# Fitting a nanobody to an archaeal DUF192 domain

A protein surface that mixes hydrophobic and charged side chains poses a double problem. A binder must cover the nonpolar groups closely without crowding them, while giving nearby charges suitable partners or access to water. The site considered here, on a DUF192 domain-containing protein from a Candidatus Woesearchaeota archaeon, is such a surface, with phenylalanine-rich loops beside a helix bearing arginine and lysine. Every structure and binding effect described below is computed, and none has been measured.

Target sequence: MEAGLINLTQNKAIAHDFKACKSLISKARGLMFSKKRNLIFIFDKEKKISLHMLFVFFPVWAVYLDKGKKAIYKKKLYPFISCIRPEHKAKYILELVKNPAINEGDKISWQKQKLL

Starting nanobody sequence: QVQLQESGGGLVQAGGSLRLSCAASGNIFIIIAMGWYRQAPGKERELVAGILDDGRTRYADSVKGRFTISRDNAKNTVYLQMNSLKPEDTAVYYCAVAVILPSNPEVIYYYWGQGTQVTVSS

This is the structural model for those sequences.
């Protein structure tokens, strides 16, 4: 499963294609006005992170990961009406277009990411 | 801090046209995105059309081919040209923007206009 997202705990592929967002601008744009695609948001440190679905045309599954890439929060978000700010501090956020095979506590892995 | 002024709504017969405008004012560093949502009575607010800072546009399927969004960066103003209007387009139209402010450039701020009524009679 090269260049894909893997659930190490369940030994399952989550997604085969994704883009990484490290810069402020790429994270700000995110999925705004985008066609369906999978994103990973990468932060410089663990912190509480809010997500909004403004300017996104489709539902997504948000998965918050700690610095060890352990899933700590999962929620389906709907266009416009969803806004979340979990208590958990995260270092990574997955935004996935399909319901991922991920439970809280699962360990996630990915290799060589293409920047958006 | 940031204020949106909407205009251009009103009453029109089915098949007619309207042009909405939304001007953003305030101390803004970057406007990442501008666009419109609409809300019909008893329904949830829905995204209609939007335009990014790089000029990319997107439309809800229900308005493709009939509505055109454009942006005048010199005036921080977004326009929605609404042609071939249908009674189903009747709603309050809300301008929305996503911005970066000089005061906190690490945060994306979202602002809404007050709404402008569009009524399409059959």
């Amino acid at each position: 499963m090269e260049a894909g997202l893997i659930n190490l705990t369940q030994n399952k592929a989550i997604a085969h294609d994704f883009k990484a967002c490290k810069s402020l601008i790429s994270k700000a744009r995110g999925l705004m006005f985008s066609k369906k695609r999978n994103l990973i948001f990468i932060f410089d440190k663990e912190k509480k992170i809010s997500l909004h679905m403004l300017f996104v045309f489709f539902p997504v599954w948000a998965v918050y990961l700690d610095k060890g890439k352990k899933a700590i929060y999962k929620k389906k978000l709907y266009p416009f009406i969803s806004c979340i700010r979990p208590e958990h501090k995260a270092k990574y956020i997955l935004e996935l277009v399909k319901n991922p095979a991920i439970n809280e506590g699962d360990k996630i892995s990915w290799q060589k990411q293409k920047l958006l | 801090q940031v204020q949106l002024q909407e205009s251009g709504g009103g009453l029109v017969q089915a098949g007619g046209s309207l042009r909405l405008s939304c001007a953003a004012s305030g101390n803004i560093f970057i406007i990442i995105a501008m666009g419109w949502y609409r809300q019909a009575p008893g329904k949830e607010r829905e995204l209609v059309a939007g335009i990014l800072d790089d000029g990319r546009t997107r439309y809800a399927d229900s308005v493709k081919g009939r509505f055109t969004i454009s942006r005048d960066n010199a005036k921080n103003t977004v326009y929605l040209q609404m042609n071939s209007l249908k009674p189903e387009d009747t709603a309050v139209y809300y301008c929305a923007v996503a911005v970066i402010l000089p005061s906190n450039p690490e945060v994306i701020y979202y602002y809404w206009g007050q709404g402008t009524q569009v009524t399409v009679s059959s």

Residues are numbered sequentially along each chain, without an antibody numbering scheme. In the starting model, the nanobody's framework residues Tyr37, Arg45, Leu47 and Trp112 cover a target patch formed by Leu54, Phe55, Phe57 and Phe80. Among the binding loops, CDR2 meets target Phe33 and Arg29, while CDR3 reaches target Leu24, Ala28, Met32 and His52. All substitutions are in the nanobody, and each mutant is compared with its parent, the best design up to that point.

## The binding loops and the nonpolar surface

The first mutant combines Gly35Asp in CDR1 with Asp54Tyr and Tyr59Glu in CDR2, and its predicted affinity is far lower. In the parent, these positions lightly touch target Phe55, Arg29 and Phe57, respectively. The mutant cannot be placed on the target with confidence. Putting carboxylates beside aromatic rings while removing one near an arginine is plausibly costly, but the effects cannot be separated. The starting design remains the parent.

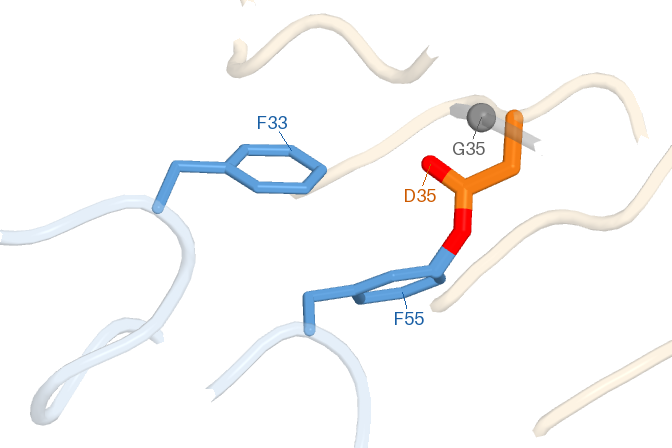
Gly35Asp is shown near target Phe33 and Phe55, with the old side chain in gray, the new one in orange and target residues in blue. The close-ups each come from a single predicted structure, whose polar contacts are dashed; the text counts only contacts that most of the models share.

With Tyr110Pro in CDR3, predicted affinity increases. The tyrosine lies against target Met32, His52 and Leu54, whereas proline only grazes the last two. Elsewhere, nanobody Ile32, Ala96 and Ile100 gain contact with target Met32, Leu54 and Ala28, respectively. Nanobody Ala33 leaves target Phe33, and nanobody Arg58 loses a hydrogen bond to the backbone of target Ser34. Removing the large ring may let the neighboring loops settle more closely. This mutant becomes the parent.

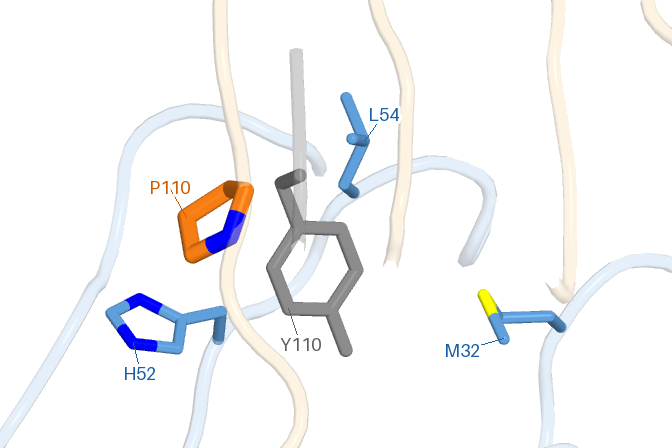
Tyr110Pro is shown with target Met32, His52 and Leu54.

The CDR2 combination Gly50Trp, Asp53Gln and Arg58Phe is strongly disfavored by the calculation. In the parent, Gly50 sits close to target Phe33 and Phe55, Asp53 forms a salt bridge with target Arg29, and Arg58 rests on target Phe33 and Phe57. No reliable binding geometry emerges for the mutant, which is discarded. Tryptophan may not fit the space above a glycine, and glutamine cannot supply the lost charge, although neither explanation is tested alone.

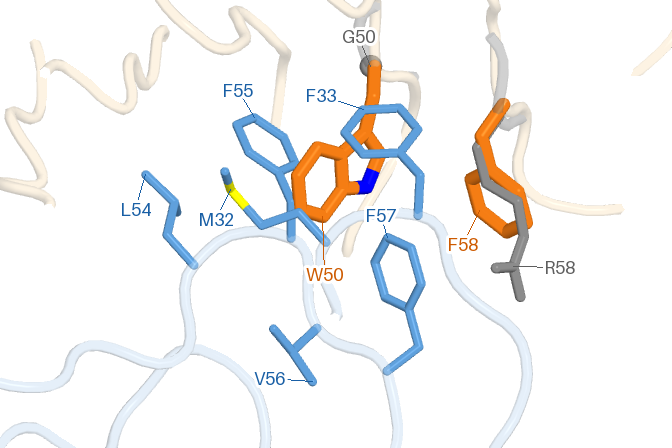
Gly50Trp and Arg58Phe, with the mutant laid onto the parent's pose, are shown among target Met32, Phe33, Leu54, Phe55, Val56 and Phe57.

Phe29Leu in CDR1 leaves predicted affinity essentially unchanged. The phenylalanine only brushes target Leu24, and leucine makes no persistent contact. The ring seems to contribute little to the interface, and the parent is kept.

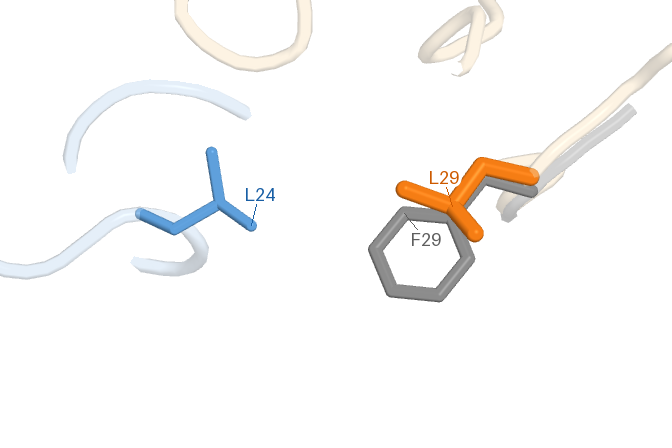
Phe29Leu is shown beside target Leu24.

## The charged helix and its surroundings

Predicted affinity is lower for Asp54Ser in CDR2. In the current parent, Asp54 lies along target Arg29 and forms a salt bridge with it, while serine scarcely reaches it. Nanobody Arg56 also ceases to lie near that arginine, but relief from this like-charge pairing apparently does not compensate. A neutral hydroxyl is likely a poor replacement for a carboxylate here, and Asp54 stays.

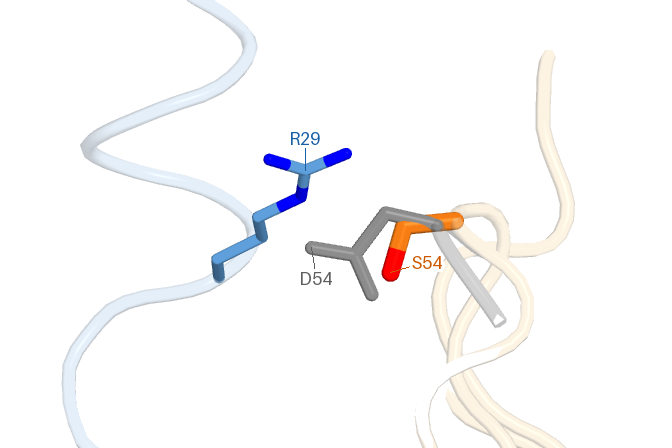
Asp54Ser is shown next to target Arg29.

The calculation is indifferent to Val99Ala in CDR3. Neither side chain makes lasting contact with the target. Nanobody Ala33, Leu52 and Ala96 pick up contacts with target Phe33, Arg29 and Phe55, respectively, without an overall benefit. The substitution is not adopted.

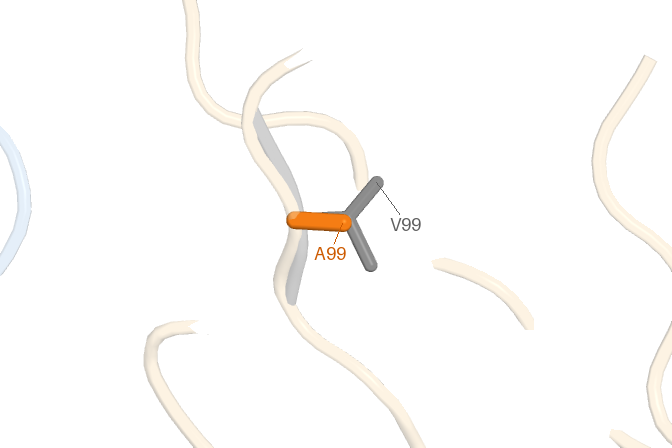
Val99Ala is shown with no target residue close enough to be drawn.

When Asp53Pro, Asp54Glu and Arg56Gly are made together in CDR2, the modelled interface deteriorates. Glu54 preserves a salt bridge to target Arg29, and Gly56 removes a nearby positive charge, but Pro53 gives up its position's salt bridge. CDR3 loses packing against target Ala28, Met32 and Leu54, while new contacts form at target Phe33 and Phe55. The lost charge may be responsible, as may the altered loop geometry that proline and glycine often bring. The parent is retained.

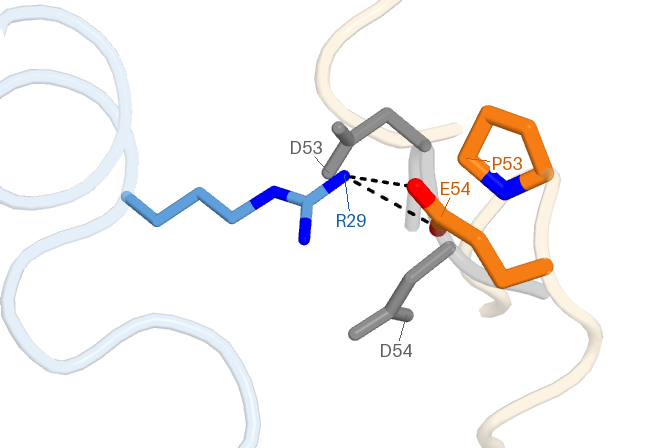
Asp54Glu and Asp53Pro are shown around target Arg29.

Glu106Lys, a charge reversal in CDR3, is disfavored by the calculation. The glutamate forms salt bridges with target Lys27 and Lys47, although it is also close to target Asp44. Lysine forfeits those bridges and places its positive charge near Lys47, and nanobody Ile100 slips off target Ala28. This region appears to prefer an acidic partner despite its aspartate, so Glu106 is kept.

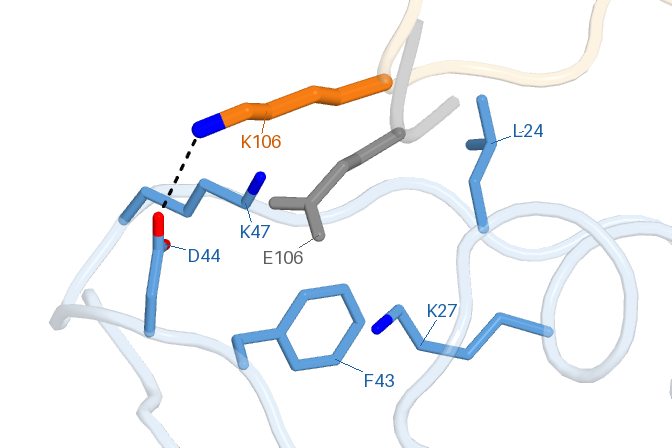
Glu106Lys is shown among target Leu24, Lys27, Phe43, Asp44 and Lys47.

## Around target Phe33, His52 and Phe55

Thr57Val in CDR2 has no appreciable effect on predicted affinity. It exchanges a hydroxyl for a methyl group while preserving shape, and both residues only skim target Phe33. Polarity seems to matter little at so marginal a contact, and the parent stands.

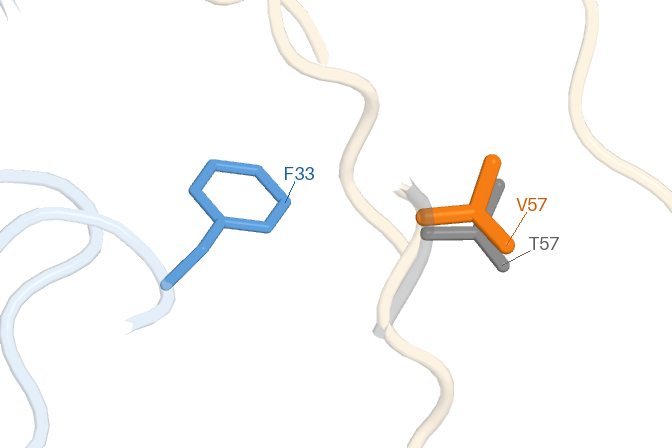
Thr57Val is shown near target Phe33.

The modelled interface improves with Ile108Thr in CDR3. Isoleucine packs against target Ala28, whereas threonine lies against target His52. A smaller side chain bearing a hydroxyl may be a better neighbor for the polar imidazole ring, although this model shows packing without a hydrogen bond. The mutant becomes the new parent.

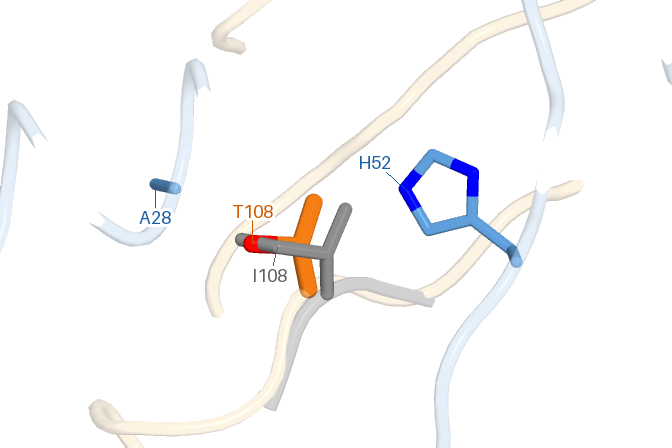
Ile108Thr is shown with target Ala28 and His52.

For Gly35Phe in CDR1, predicted affinity decreases sharply. Glycine makes only slight contact with target Phe55, and the new ring packs on both Phe55 and target Leu54. However, nanobody Tyr37 loses its packing on Phe55 and its hydrogen bond to that residue's backbone, and nanobody Ala96 loses target Leu54. The likely lesson is that glycine leaves room for the target's own ring, so added bulk displaces established contacts. Gly35 is retained.

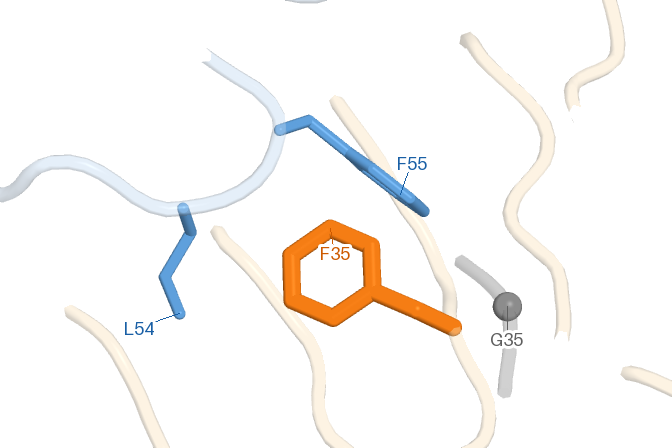
Gly35Phe is shown against target Leu54 and Phe55.

Ile51Leu in CDR2 gives about the same predicted affinity as the parent. Either isomer lies at the fringe of target Phe33. Nanobody Thr108 trades packing on target His52 for a hydrogen bond to it and contact with target Ala28, while nanobody Asp54 loses its salt bridge to target Arg29. These shifts may offset one another, and the substitution is not kept.

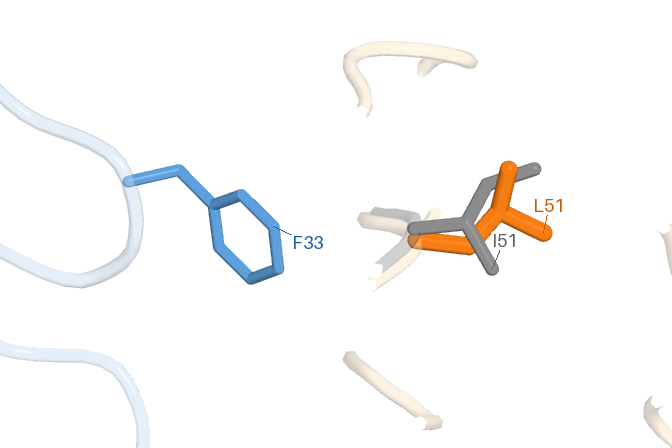
Ile51Leu is shown near target Phe33.

## CDR3 and the neighboring loops

Predicted affinity decreases with Thr108Leu. In place of threonine's packing on target His52, leucine contacts target Ala28 and Met32 and forms a hydrogen bond to His52 through its backbone. These contacts do not themselves explain the decline. Since isoleucine also fares worse than threonine, the position probably suits a compact polar residue better than a larger hydrocarbon. Thr108 stays.

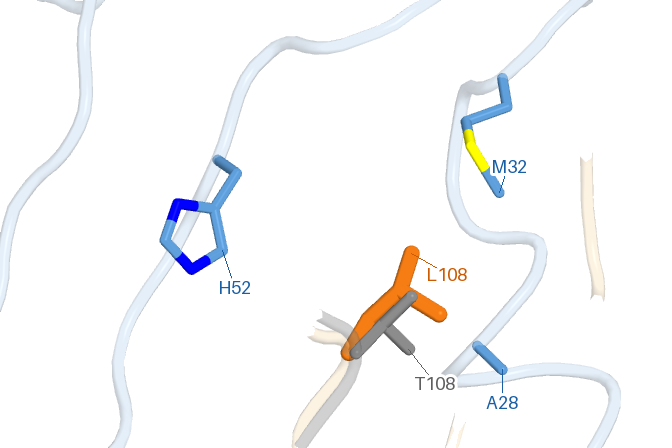
Thr108Leu is shown with target Ala28, Met32 and His52.

Combining Arg58Ile in CDR2 with Pro105Leu and Pro110Val in CDR3 is neither favored nor disfavored by the calculation. Ile58 keeps the arginine's packing on target Phe33 and Phe57. Val110 rests on target His52 and Leu54, as proline does in this parent. Leu105 makes firmer contact with target Leu24, but nanobody Glu106 loses its salt bridge to target Lys47. Gains and losses could be cancelling, and the parent is unchanged.

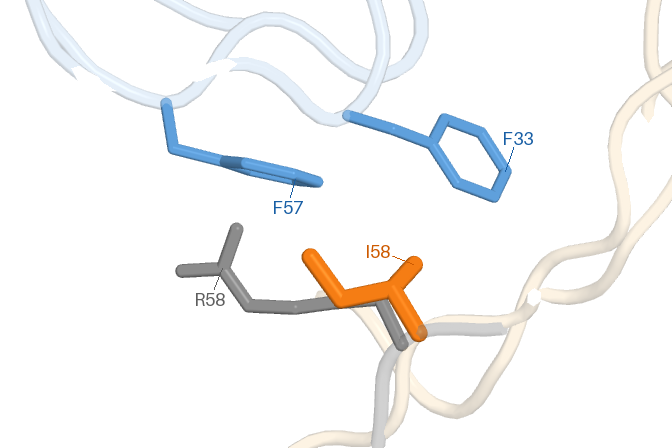
Arg58Ile is shown against target Phe33 and Phe57.

A mutant carrying Thr57Ile in CDR2 with Ile100Leu and Tyr109Lys in CDR3 has higher predicted affinity. The substituted positions keep their roles: residue 57 grazes target Phe33, residue 100 packs on target Leu24 and Ala28, and residue 109 has no stable contact. The differences appear nearby. Nanobody Val107 now meets target Phe43, and nanobody Thr108 contacts target Ala28 and exchanges its packing on target His52 for a hydrogen bond. CDR3 may be better seated, but no single substitution can be credited. All three are carried forward.

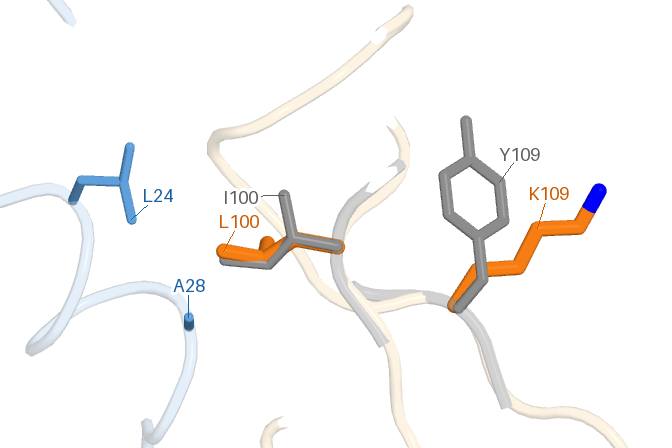
Ile100Leu and Tyr109Lys are shown with target Leu24 and Ala28.

Predicted affinity holds steady with Met34Leu in CDR1. Both hydrophobic residues make only glancing contact with target Phe55. An added contact between nanobody Leu52 and target Arg29 brings no evident advantage, and Met34 remains.

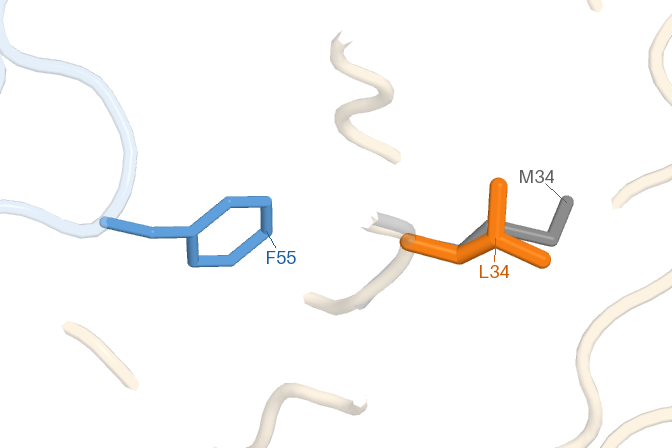
Met34Leu is shown near target Phe55.

Pro105Ser in CDR3 makes little difference to the modelled interface. Serine, like proline, just reaches target Leu24. The rigidity of proline seems dispensable here, but the parent is kept.

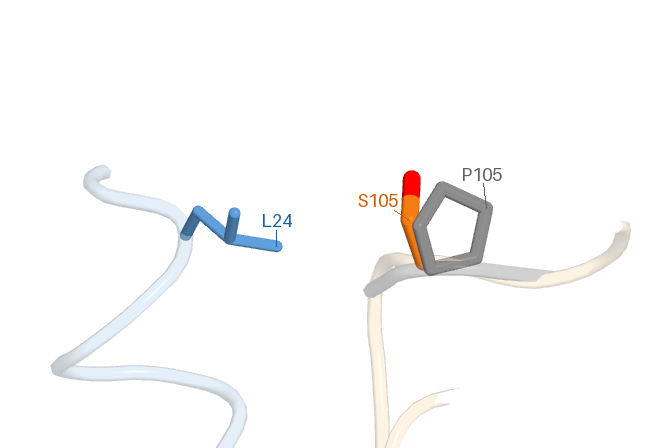
Pro105Ser is shown beside target Leu24.

Together, Gly35Thr, Gly50Leu and Thr108Gln give a much lower predicted affinity. In the parent, both glycines border target Phe55, Gly50 also borders target Phe33, and Thr108 engages target Ala28 and His52. The mutant's position on the target is too uncertain to assign contacts. Crowding at the glycines would agree with the earlier mutants, although the longer glutamine could also contribute. None of these substitutions is adopted.

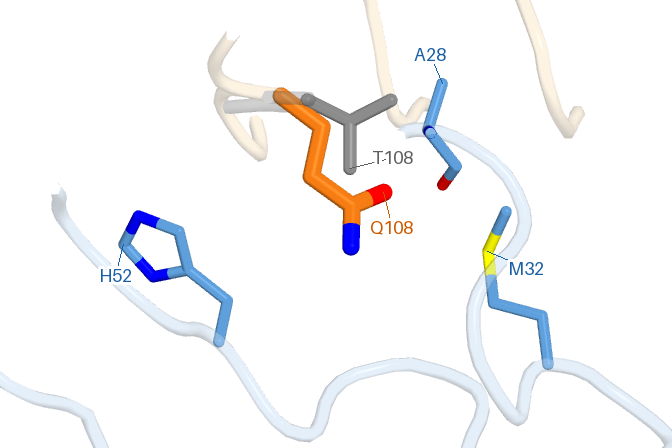
Thr108Gln is shown with target Ala28, Met32 and His52.

Asp53Ser in CDR2 lowers predicted affinity. The aspartate's salt bridge to target Arg29 disappears, and serine finds no steady partner. Nanobody Leu52 gains contact with the arginine, apparently without making up the loss. Tested alone, this substitution supports a role for the charge at position 53, and the parent is retained.

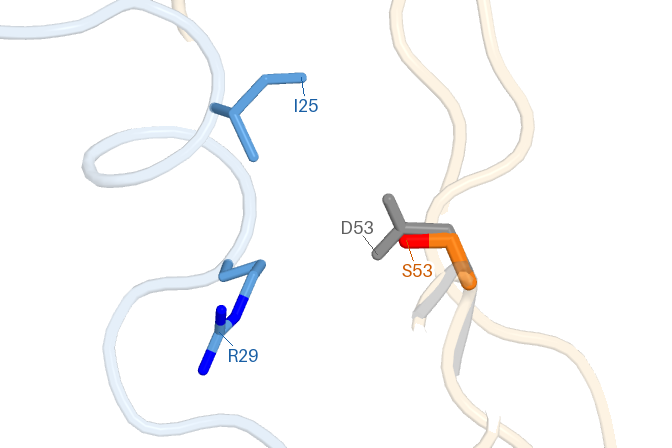
Asp53Ser is shown near target Ile25 and Arg29.

## The whole interface

The best design carries Thr57Ile, Ile100Leu, Ile108Thr, Tyr109Lys and Tyr110Pro. Its predicted affinity is far higher than that of the starting nanobody, and its interface is modelled with confidence.

Final nanobody sequence: QVQLQESGGGLVQAGGSLRLSCAASGNIFIIIAMGWYRQAPGKERELVAGILDDGRIRYADSVKGRFTISRDNAKNTVYLQMNSLKPEDTAVYYCAVAVLLPSNPEVTKPYWGQGTQVTVSS

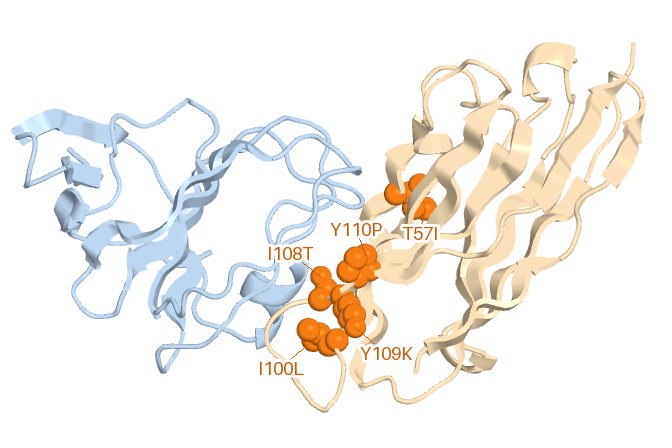
The final complex is shown with the target in pale blue, the nanobody in pale orange and side chains that differ from the start as orange spheres.

The predictions favor a binder that leaves room for the target's aromatic residues. Nanobody Tyr37, Arg45, Leu47 and Trp112 cover target Leu54, Phe55, Phe57 and Phe80, with Tyr37 also hydrogen bonding to the Phe55 backbone, although these framework positions are never varied. Nanobody Leu52 and Arg58 cover target Phe33. Glycine is favored at nanobody position 35 and probably at 50, where replacements are tested only in combination.

Acidic side chains are favored at nanobody positions 53 and 54, facing target Arg29, and at 106, facing target Lys27 and Lys47. In CDR3, aliphatic residues at 100 and 107 cover target Leu24, Ala28, Phe43 and Ile49. Beside target His52, the calculation prefers a small polar threonine at 108 and a compact residue such as proline at 110. The changes it counsels against are added bulk over target Phe55, large hydrophobic side chains next to target His52, and removal or reversal of the negative charges that meet the target's arginine and lysines.